Interviewer: What chemical problem does this site pose?

Designer: The target, an HPr-rel-A system PqqD family protein from Alphaproteobacteria, offers strands bearing aromatic side chains beside a largely nonpolar groove between helices. A binder has to cover those greasy surfaces while satisfying the polar groups among them. All the structures and binding changes here come from computation, not measurement.

Interviewer: The target sequence is MSAPAQSVFSPTVDLSRLGSLAVSRNGFVFDPKSGQSFTVNATGLTTLELLQGGISAREIAMKLAEVYRVPLEIALGGVEGFLRQLARNLP

The starting binder, a 90-residue minibinder, is SEEEEIRARVLARIHRIIDDLGDVDYEKRGADPDDIEAVARVIRRILKERRRELEDEEEVRRILKRMIRRIIRQIESPGGRPRLNGFPPQ

Computed backbone of the complex, before any changes:
Amino acid sequence: MSAPAQSVFSPTVDLSRLGSLAVSRNGFVFDPKSGQSFTVNATGLTTLELLQGGISAREIAMKLAEVYRVPLEIALGGVEGFLRQLARNLP
Amino acid sequence: SEEEEIRARVLARIHRIIDDLGDVDYEKRGADPDDIEAVARVIRRILKERRRELEDEEEVRRILKRMIRRIIRQIESPGGRPRLNGFPPQ
């Protein structure tokens, strides 16, 4: 019952929008709708690919917390921050 | 089938557009092959999703050329692009 719907308060990034992106293994990202590009670091590329695969932000945060041995709350904040960066660059 | 014939025509249009841009040796311009592959995947996806809109050959050609040129420019000019950091950063 519990988890606040933090993605509701965060900028919304539509999964279909993510599927339209050109994403390389080098972390280059091009958005054909806006004509803009940006780069992502290695963990950003992994997170973006998982989002494109339909994995929820919470599930991604749980994996990151496990792998990097940080509290889940820290990983959730980190994933939310990345989603905010994505939303700012995918208008 | 009719769908296969349409798909073949769309692919031929893509090849002609790429050939029109083919004066550009992507390796000599420093374009990374992985970035080019990512572009090709997006273009194929867009054409698949917009199949009914591909009836206007001139419009399709203009859209694809504009998109491809924009993507190539972005690949060749990496400086100044926003860098987004996933968690953890580095």

How do they meet?

Designer: The binder's second and third helices lie against the target's strand region, around Phe28 and Phe30. Its tail pairs with the target's backbone at Thr39 and continues toward the helices. Each variant is compared with the reference, the best design so far.

Interviewer: Should I expect lysine 28 to glutamate, with arginine 81 to valine, to boost binding?

Designer: Yes, a boost is predicted, and this becomes the reference. Binder position 28, in a loop, has no lasting target contact either way. In the tail, Val81 keeps the arginine's contacts with target Ser37 and Phe38 but gives up Phe28, which binder Ile71 now touches. A compact, branched side chain may suit this strand surface, though either substitution could be responsible.

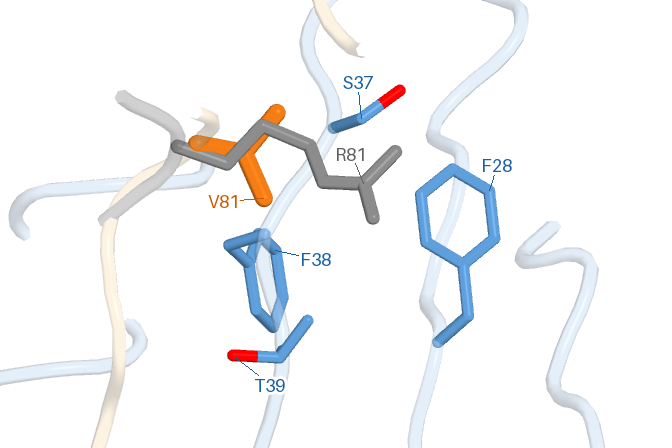
Arginine 81 to valine near target Phe28, Ser37, Phe38 and Thr39, with the old side chain gray, the new one orange and target residues blue. Each close-up shows one of several predicted models, with close polar atoms joined by dashes; some don't hold up in repeat predictions, and the text doesn't count them.

Interviewer: Would leucine 11 to valine tighten or loosen the modelled grip?

Designer: Neither, likely, so the reference stays. In this pose, neither side chain reaches the target consistently from the binder's first helix.

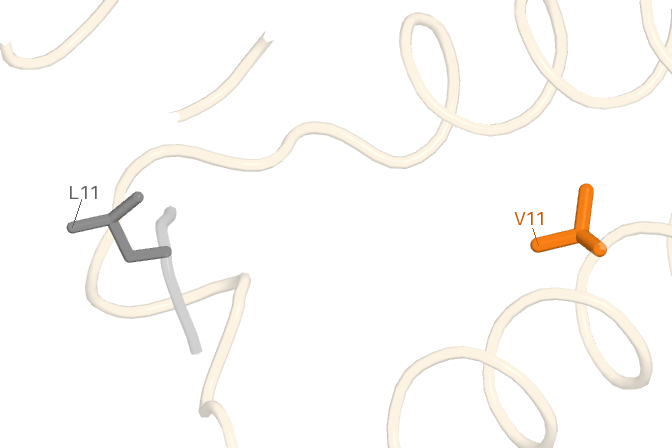
Leucine 11 to valine, with the old binder laid onto the new pose and no target residue close enough to draw.

Interviewer: Is the variant with proline 82 to valine and glycine 86 to aspartate predicted to bind more tightly?

Designer: No, predicted binding is weaker, and its placement is uncertain. In the reference, binder Pro82 rests against target Phe38 and pairs with the Thr39 backbone, while Gly86's backbone hydrogen-bonds to target Asn41 and Thr43. Losing proline's rigidity or glycine's compactness could unsettle the tail.

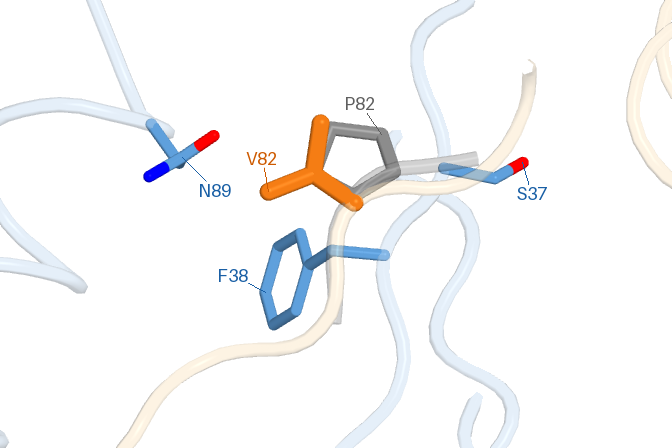
Proline 82 to valine, with target Ser37, Phe38 and Asn89.

Interviewer: What consequence do isoleucine 46 to valine and glycine 86 to aspartate have?

Designer: Computed binding becomes weaker, again without a dependable structure. Ile46, in the binder's second helix, only grazes target Pro32. The aspartate common to both variants is the likelier cause, since it adds bulk and charge where the tail runs close to the target.

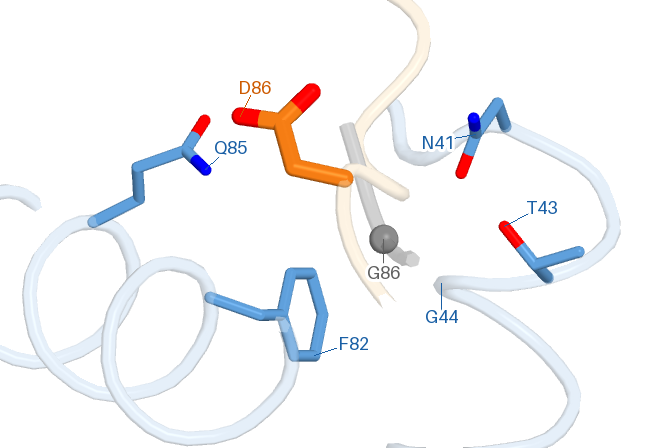
Glycine 86 to aspartate, laid onto the earlier design's pose, with target Asn41, Thr43, Gly44, Phe82 and Gln85.

Interviewer: Does the variant with proline 82 to serine and phenylalanine 87 to asparagine bind less well in the model?

Designer: Yes, less well is the prediction, and the pose is unreliable. Binder Phe87 fills a pocket of target Leu64, Val70, Ile74, Ala75 and Gly78. A small polar amide is a poor match for that lining, though losing Pro82 may also contribute.

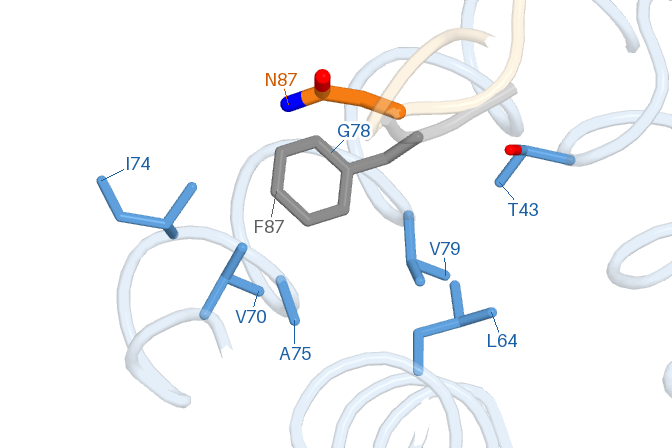
Phenylalanine 87 to asparagine, with target Thr43, Leu64, Val70, Ile74, Ala75, Gly78 and Val79.

Interviewer: What do isoleucine 71 to tyrosine and proline 88 to tryptophan do to predicted affinity?

Designer: They lower it in the model. Ile71, in the binder's third helix, touches both target Phe28 and Phe30, whereas tyrosine keeps only Phe28. Trp88 still meets target Thr43 and Tyr68 but lacks proline's backbone hydrogen bond to Thr43. Binder Phe87 picks up contacts with those two residues, while Asn85 loses a hydrogen bond to target Asn41. The bigger rings seem to rearrange the fit without improving it.

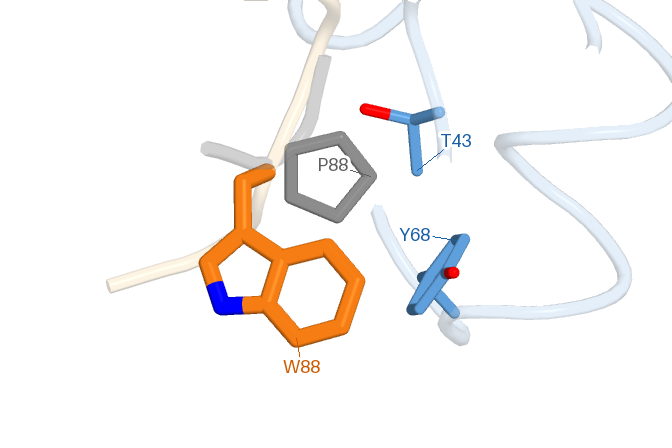
Proline 88 to tryptophan, with target Thr43 and Tyr68.

Interviewer: Should I expect leucine 84 to glycine, with phenylalanine 87 to glutamine, to boost binding?

Designer: No, expect a large decline, with no trustworthy placement. Binder Leu84 nestles among target Phe38, Gln85, Leu86 and Asn89, and its backbone pairs with Thr39 and Asn41. Glycine removes that side chain while glutamine makes the pocket residue polar, so the tail probably loses two hydrophobic anchors at once.

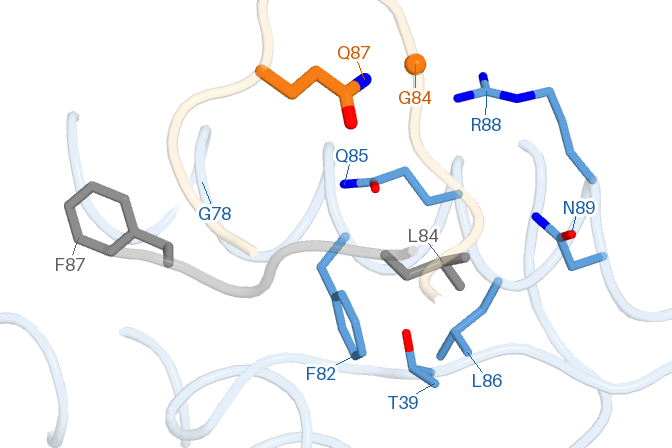
Phenylalanine 87 to glutamine and leucine 84 to glycine, laid onto the earlier design's pose, with target Thr39, Phe82, Gln85, Leu86 and Asn89 among those drawn.

Interviewer: Would aspartate 35 to serine tighten or loosen the modelled grip?

Designer: Neither, likely, and it is not kept. The binder's loop aspartate hydrogen-bonds to target Asn26, while serine merely brushes Ser24 and Phe28. Binder Ala38 gains contact with target Val23. That hydrogen bond appears dispensable, perhaps because water can replace it.

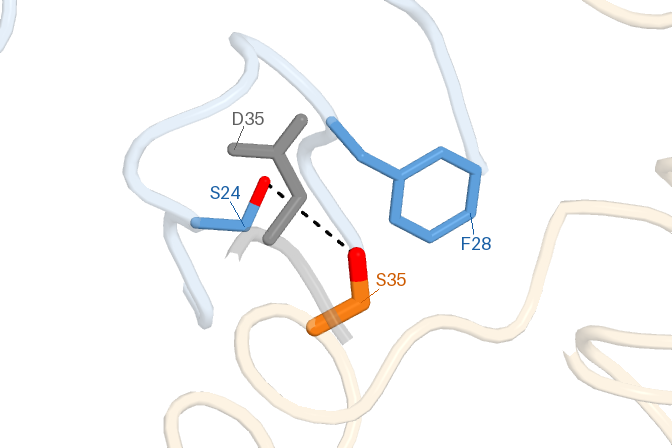
Aspartate 35 to serine, with the old binder laid onto the new pose, near target Ser24 and Phe28.

Interviewer: Is the variant with isoleucine 6 to valine and valine 81 to arginine predicted to bind more tightly?

Designer: No, predicted binding is weaker. Position 6, in the binder's first helix, stays clear of the target. Arg81 adds target Phe28 and Thr39 to valine's contacts, and binder Arg83 now touches target Asn41, so more contact need not help. Confining a long, charged side chain may be costly, though position 6 could matter too.

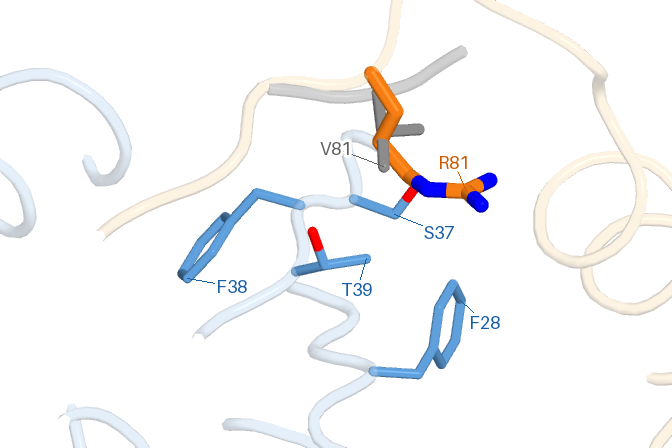
Valine 81 to arginine, with target Phe28, Ser37, Phe38 and Thr39.

Interviewer: What consequence do aspartate 35 to glutamate and glycine 86 to alanine have?

Designer: Computed binding becomes weaker. Binder Glu35 trades the hydrogen bond to target Asn26 for contact with Phe28. Ala86 presses against target Thr43 and Phe82, and both it and binder Pro88 lose their backbone hydrogen bonds to Thr43. Despite new contacts nearby, even a methyl group seems to displace the tail.

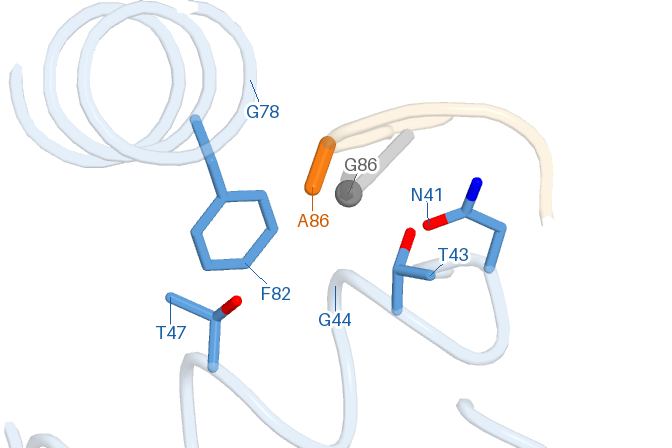
Glycine 86 to alanine, with target Asn41, Thr43, Gly44, Thr47, Gly78 and Phe82.

Interviewer: Does the variant with arginine 44 to alanine and arginine 69 to glutamate bind less well in the model?

Designer: No, it is predicted to bind better and becomes the reference. These positions, in the binder's second and third helices, have no persistent target contact before or after, so contacts don't explain the gain. Reduced positive charge on this arginine-rich binder is one possibility.

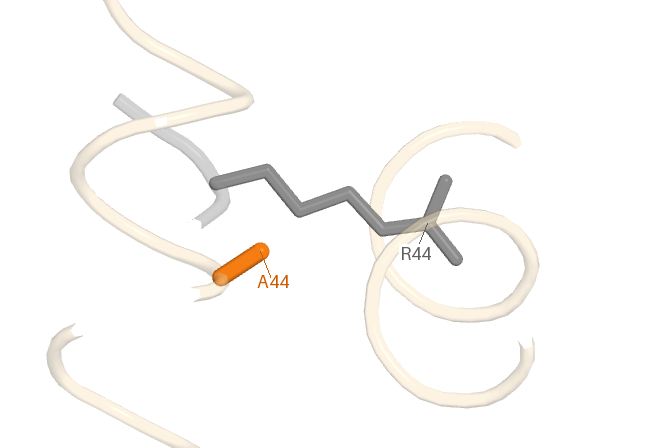
Arginine 44 to alanine, with no target residue close enough to draw.

Interviewer: What do arginine 70 to methionine and valine 81 to glutamine do to predicted affinity?

Designer: They lower it sharply in the model. Met70, in the binder's third helix, keeps target Gly35 and adds Phe30. Gln81 hydrogen-bonds to target Ser37 but gives up valine's snug fit against Ser37 and Phe38. Binder Asp35 and Val42 also lose their contacts with target Asn26 and Pro32. Position 81 may prefer a short nonpolar residue, but the substitutions can't be separated.

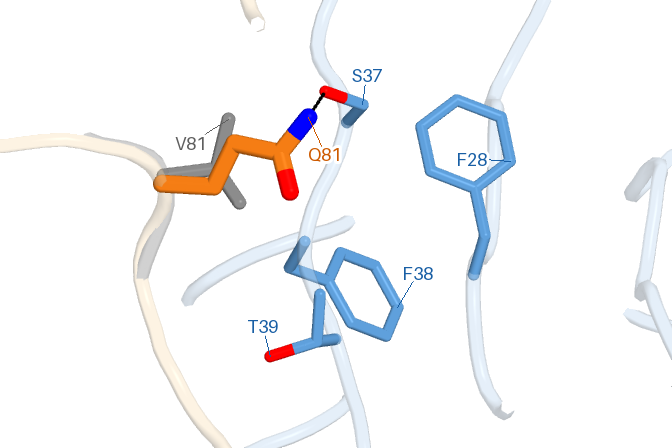
Valine 81 to glutamine, with target Phe28, Ser37, Phe38 and Thr39.

Interviewer: Should I expect glutamate 69 to arginine, with glycine 86 to isoleucine, to boost binding?

Designer: No, expect a steep decline. Binder position 69 remains out of contact. Ile86 wedges against target Thr43, Gly78, Val79 and Phe82, and the backbone hydrogen bonds from positions 86 and 88 to Thr43 disappear, as with alanine. Crowding is a plausible cause, and the restored positive charge may add to it.

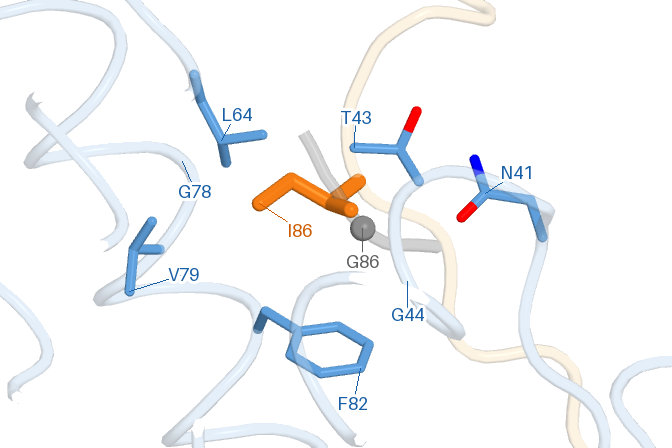
Glycine 86 to isoleucine, with target Asn41, Thr43, Gly44, Leu64, Gly78, Val79 and Phe82.

Interviewer: Would valine 39 to isoleucine, with leucine 84 to glutamate, tighten or loosen the modelled grip?

Designer: Loosen it greatly, the prediction says, leaving the pose in doubt. Val39, in the binder's second helix, touches target Phe30, and isoleucine is a modest enlargement. The stronger suspect is Glu84, which would put a charge beside target Phe38 and Leu86.

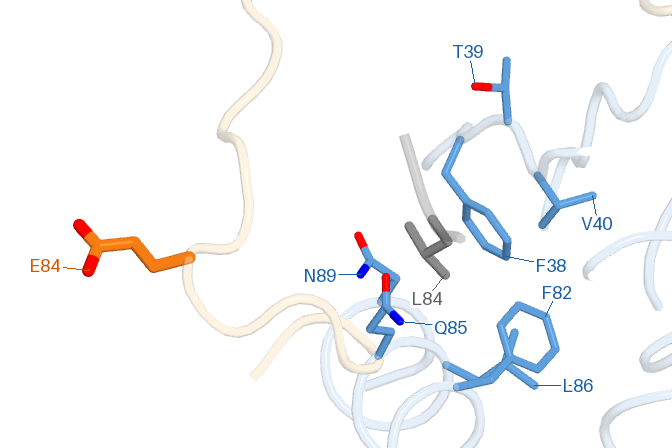
Leucine 84 to glutamate, laid onto the earlier design's pose, with target Phe38, Thr39, Val40, Phe82, Gln85, Leu86 and Asn89.

Interviewer: Is the variant with aspartate 35 to serine and leucine 84 to phenylalanine predicted to bind more tightly?

Designer: No, predicted binding is weaker. Binder Ser35 loses the hydrogen bonds to target Ser24 and Asn26, but that substitution alone was neutral in an earlier reference, which points toward Phe84. The ring keeps leucine's contacts, yet binder Asn85 loses its bond to target Gln85 and Phe87 slips away from target Leu64. The extra bulk may shift the neighboring tail.

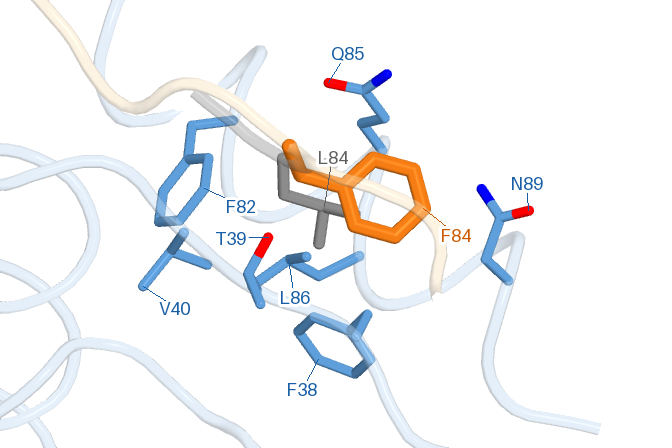
Leucine 84 to phenylalanine, with target Phe38, Thr39, Val40, Phe82, Gln85, Leu86 and Asn89.

Interviewer: What consequence do alanine 40 to leucine and arginine 45 to glutamate have?

Designer: Computed binding becomes stronger, making this the reference. Both lie in the binder's second helix. Position 40 has no regular target contact either way, and Glu45 gives up arginine's hydrogen bond to the target's Ser20 backbone. Binder Ile75 gains contact with target Phe28, but that hardly explains the result. Lower positive charge or better packing within the binder might contribute.

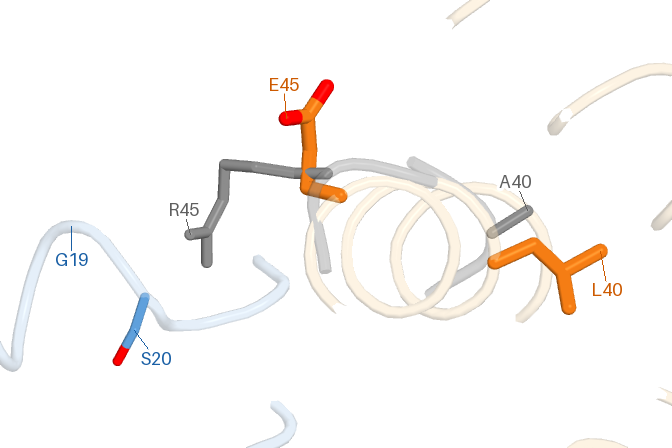
Arginine 45 to glutamate and alanine 40 to leucine, with target Gly19 and Ser20.

Interviewer: Does the isoleucine 36 to methionine variant bind less well in the model?

Designer: No, it is predicted to bind better, and it is kept. From the binder's second helix, the longer, flexible methionine reaches target Thr39, which isoleucine did not. The first helix also engages, with binder Leu11 on target Pro32, Ile14 on Phe30, and His15 hydrogen-bonded to the Ser20 backbone. Meanwhile binder Asp32, Asp34 and Asp35 lose polar links to target Asn26, Arg25 and Ser24. The helices appear to settle differently, so the gain may extend beyond methionine's own contact.

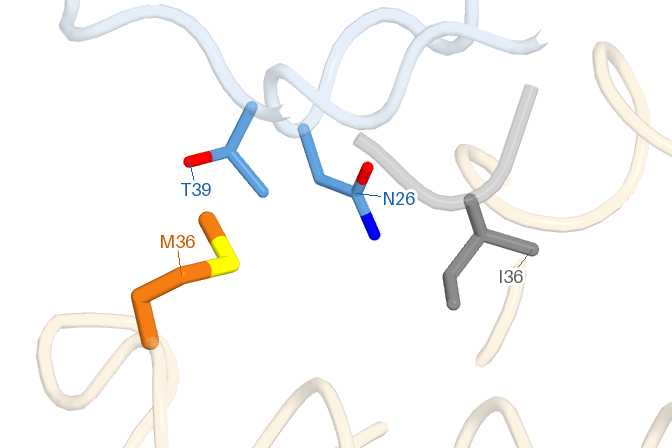
Isoleucine 36 to methionine, with the old binder laid onto the new pose, near target Asn26 and Thr39.

Interviewer: Which design is best overall?

Designer: That last variant, which has a confidently modelled interface and is predicted to bind far better than the start. It carries Glu28, Met36, Leu40, Ala44, Glu45, Glu69 and Val81.

Its sequence is SEEEEIRARVLARIHRIIDDLGDVDYEERGADPDDMEAVLRVIAEILKERRRELEDEEEVRRILKRMIERIIRQIESPGGVPRLNGFPPQ

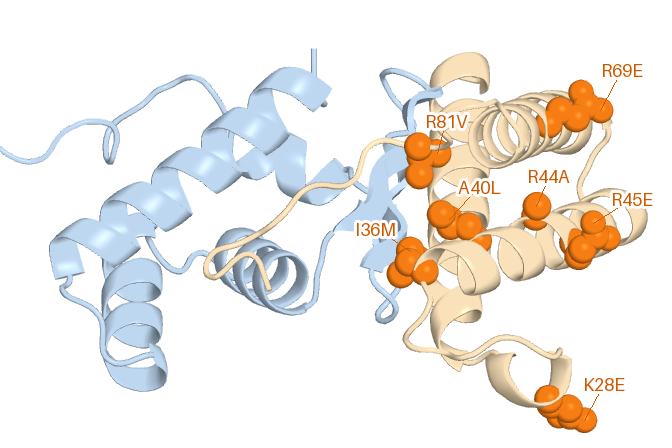
The final complex, with the target pale blue, the binder pale orange and side chains that differ from the start as orange spheres.

Interviewer: What does this target want from a binder?

Designer: The predictions favor a tail that pairs its backbone with target Thr39, Asn41 and Thr43. Along it, they favor compact, nonpolar Val81, prolines at 82 and 88, leucine at 84, glycine at 86 and phenylalanine in the pocket at 87. They disfavor any side chain tried at 86, polar replacements at 81, 84 or 87, and a ring at 84, although all of these were tested alongside other substitutions.

On the helices, they favor nonpolar cover for target Phe28 and Phe30, supplied in the final model by binder Ile14, Ile18, Leu40, Ile43, Met67, Ile71 and Ile75, with Met36 reaching target Thr39. Less positive charge accompanies several predicted gains, though it is never isolated. Added contacts are best avoided when they cost the tail its backbone hydrogen bonds.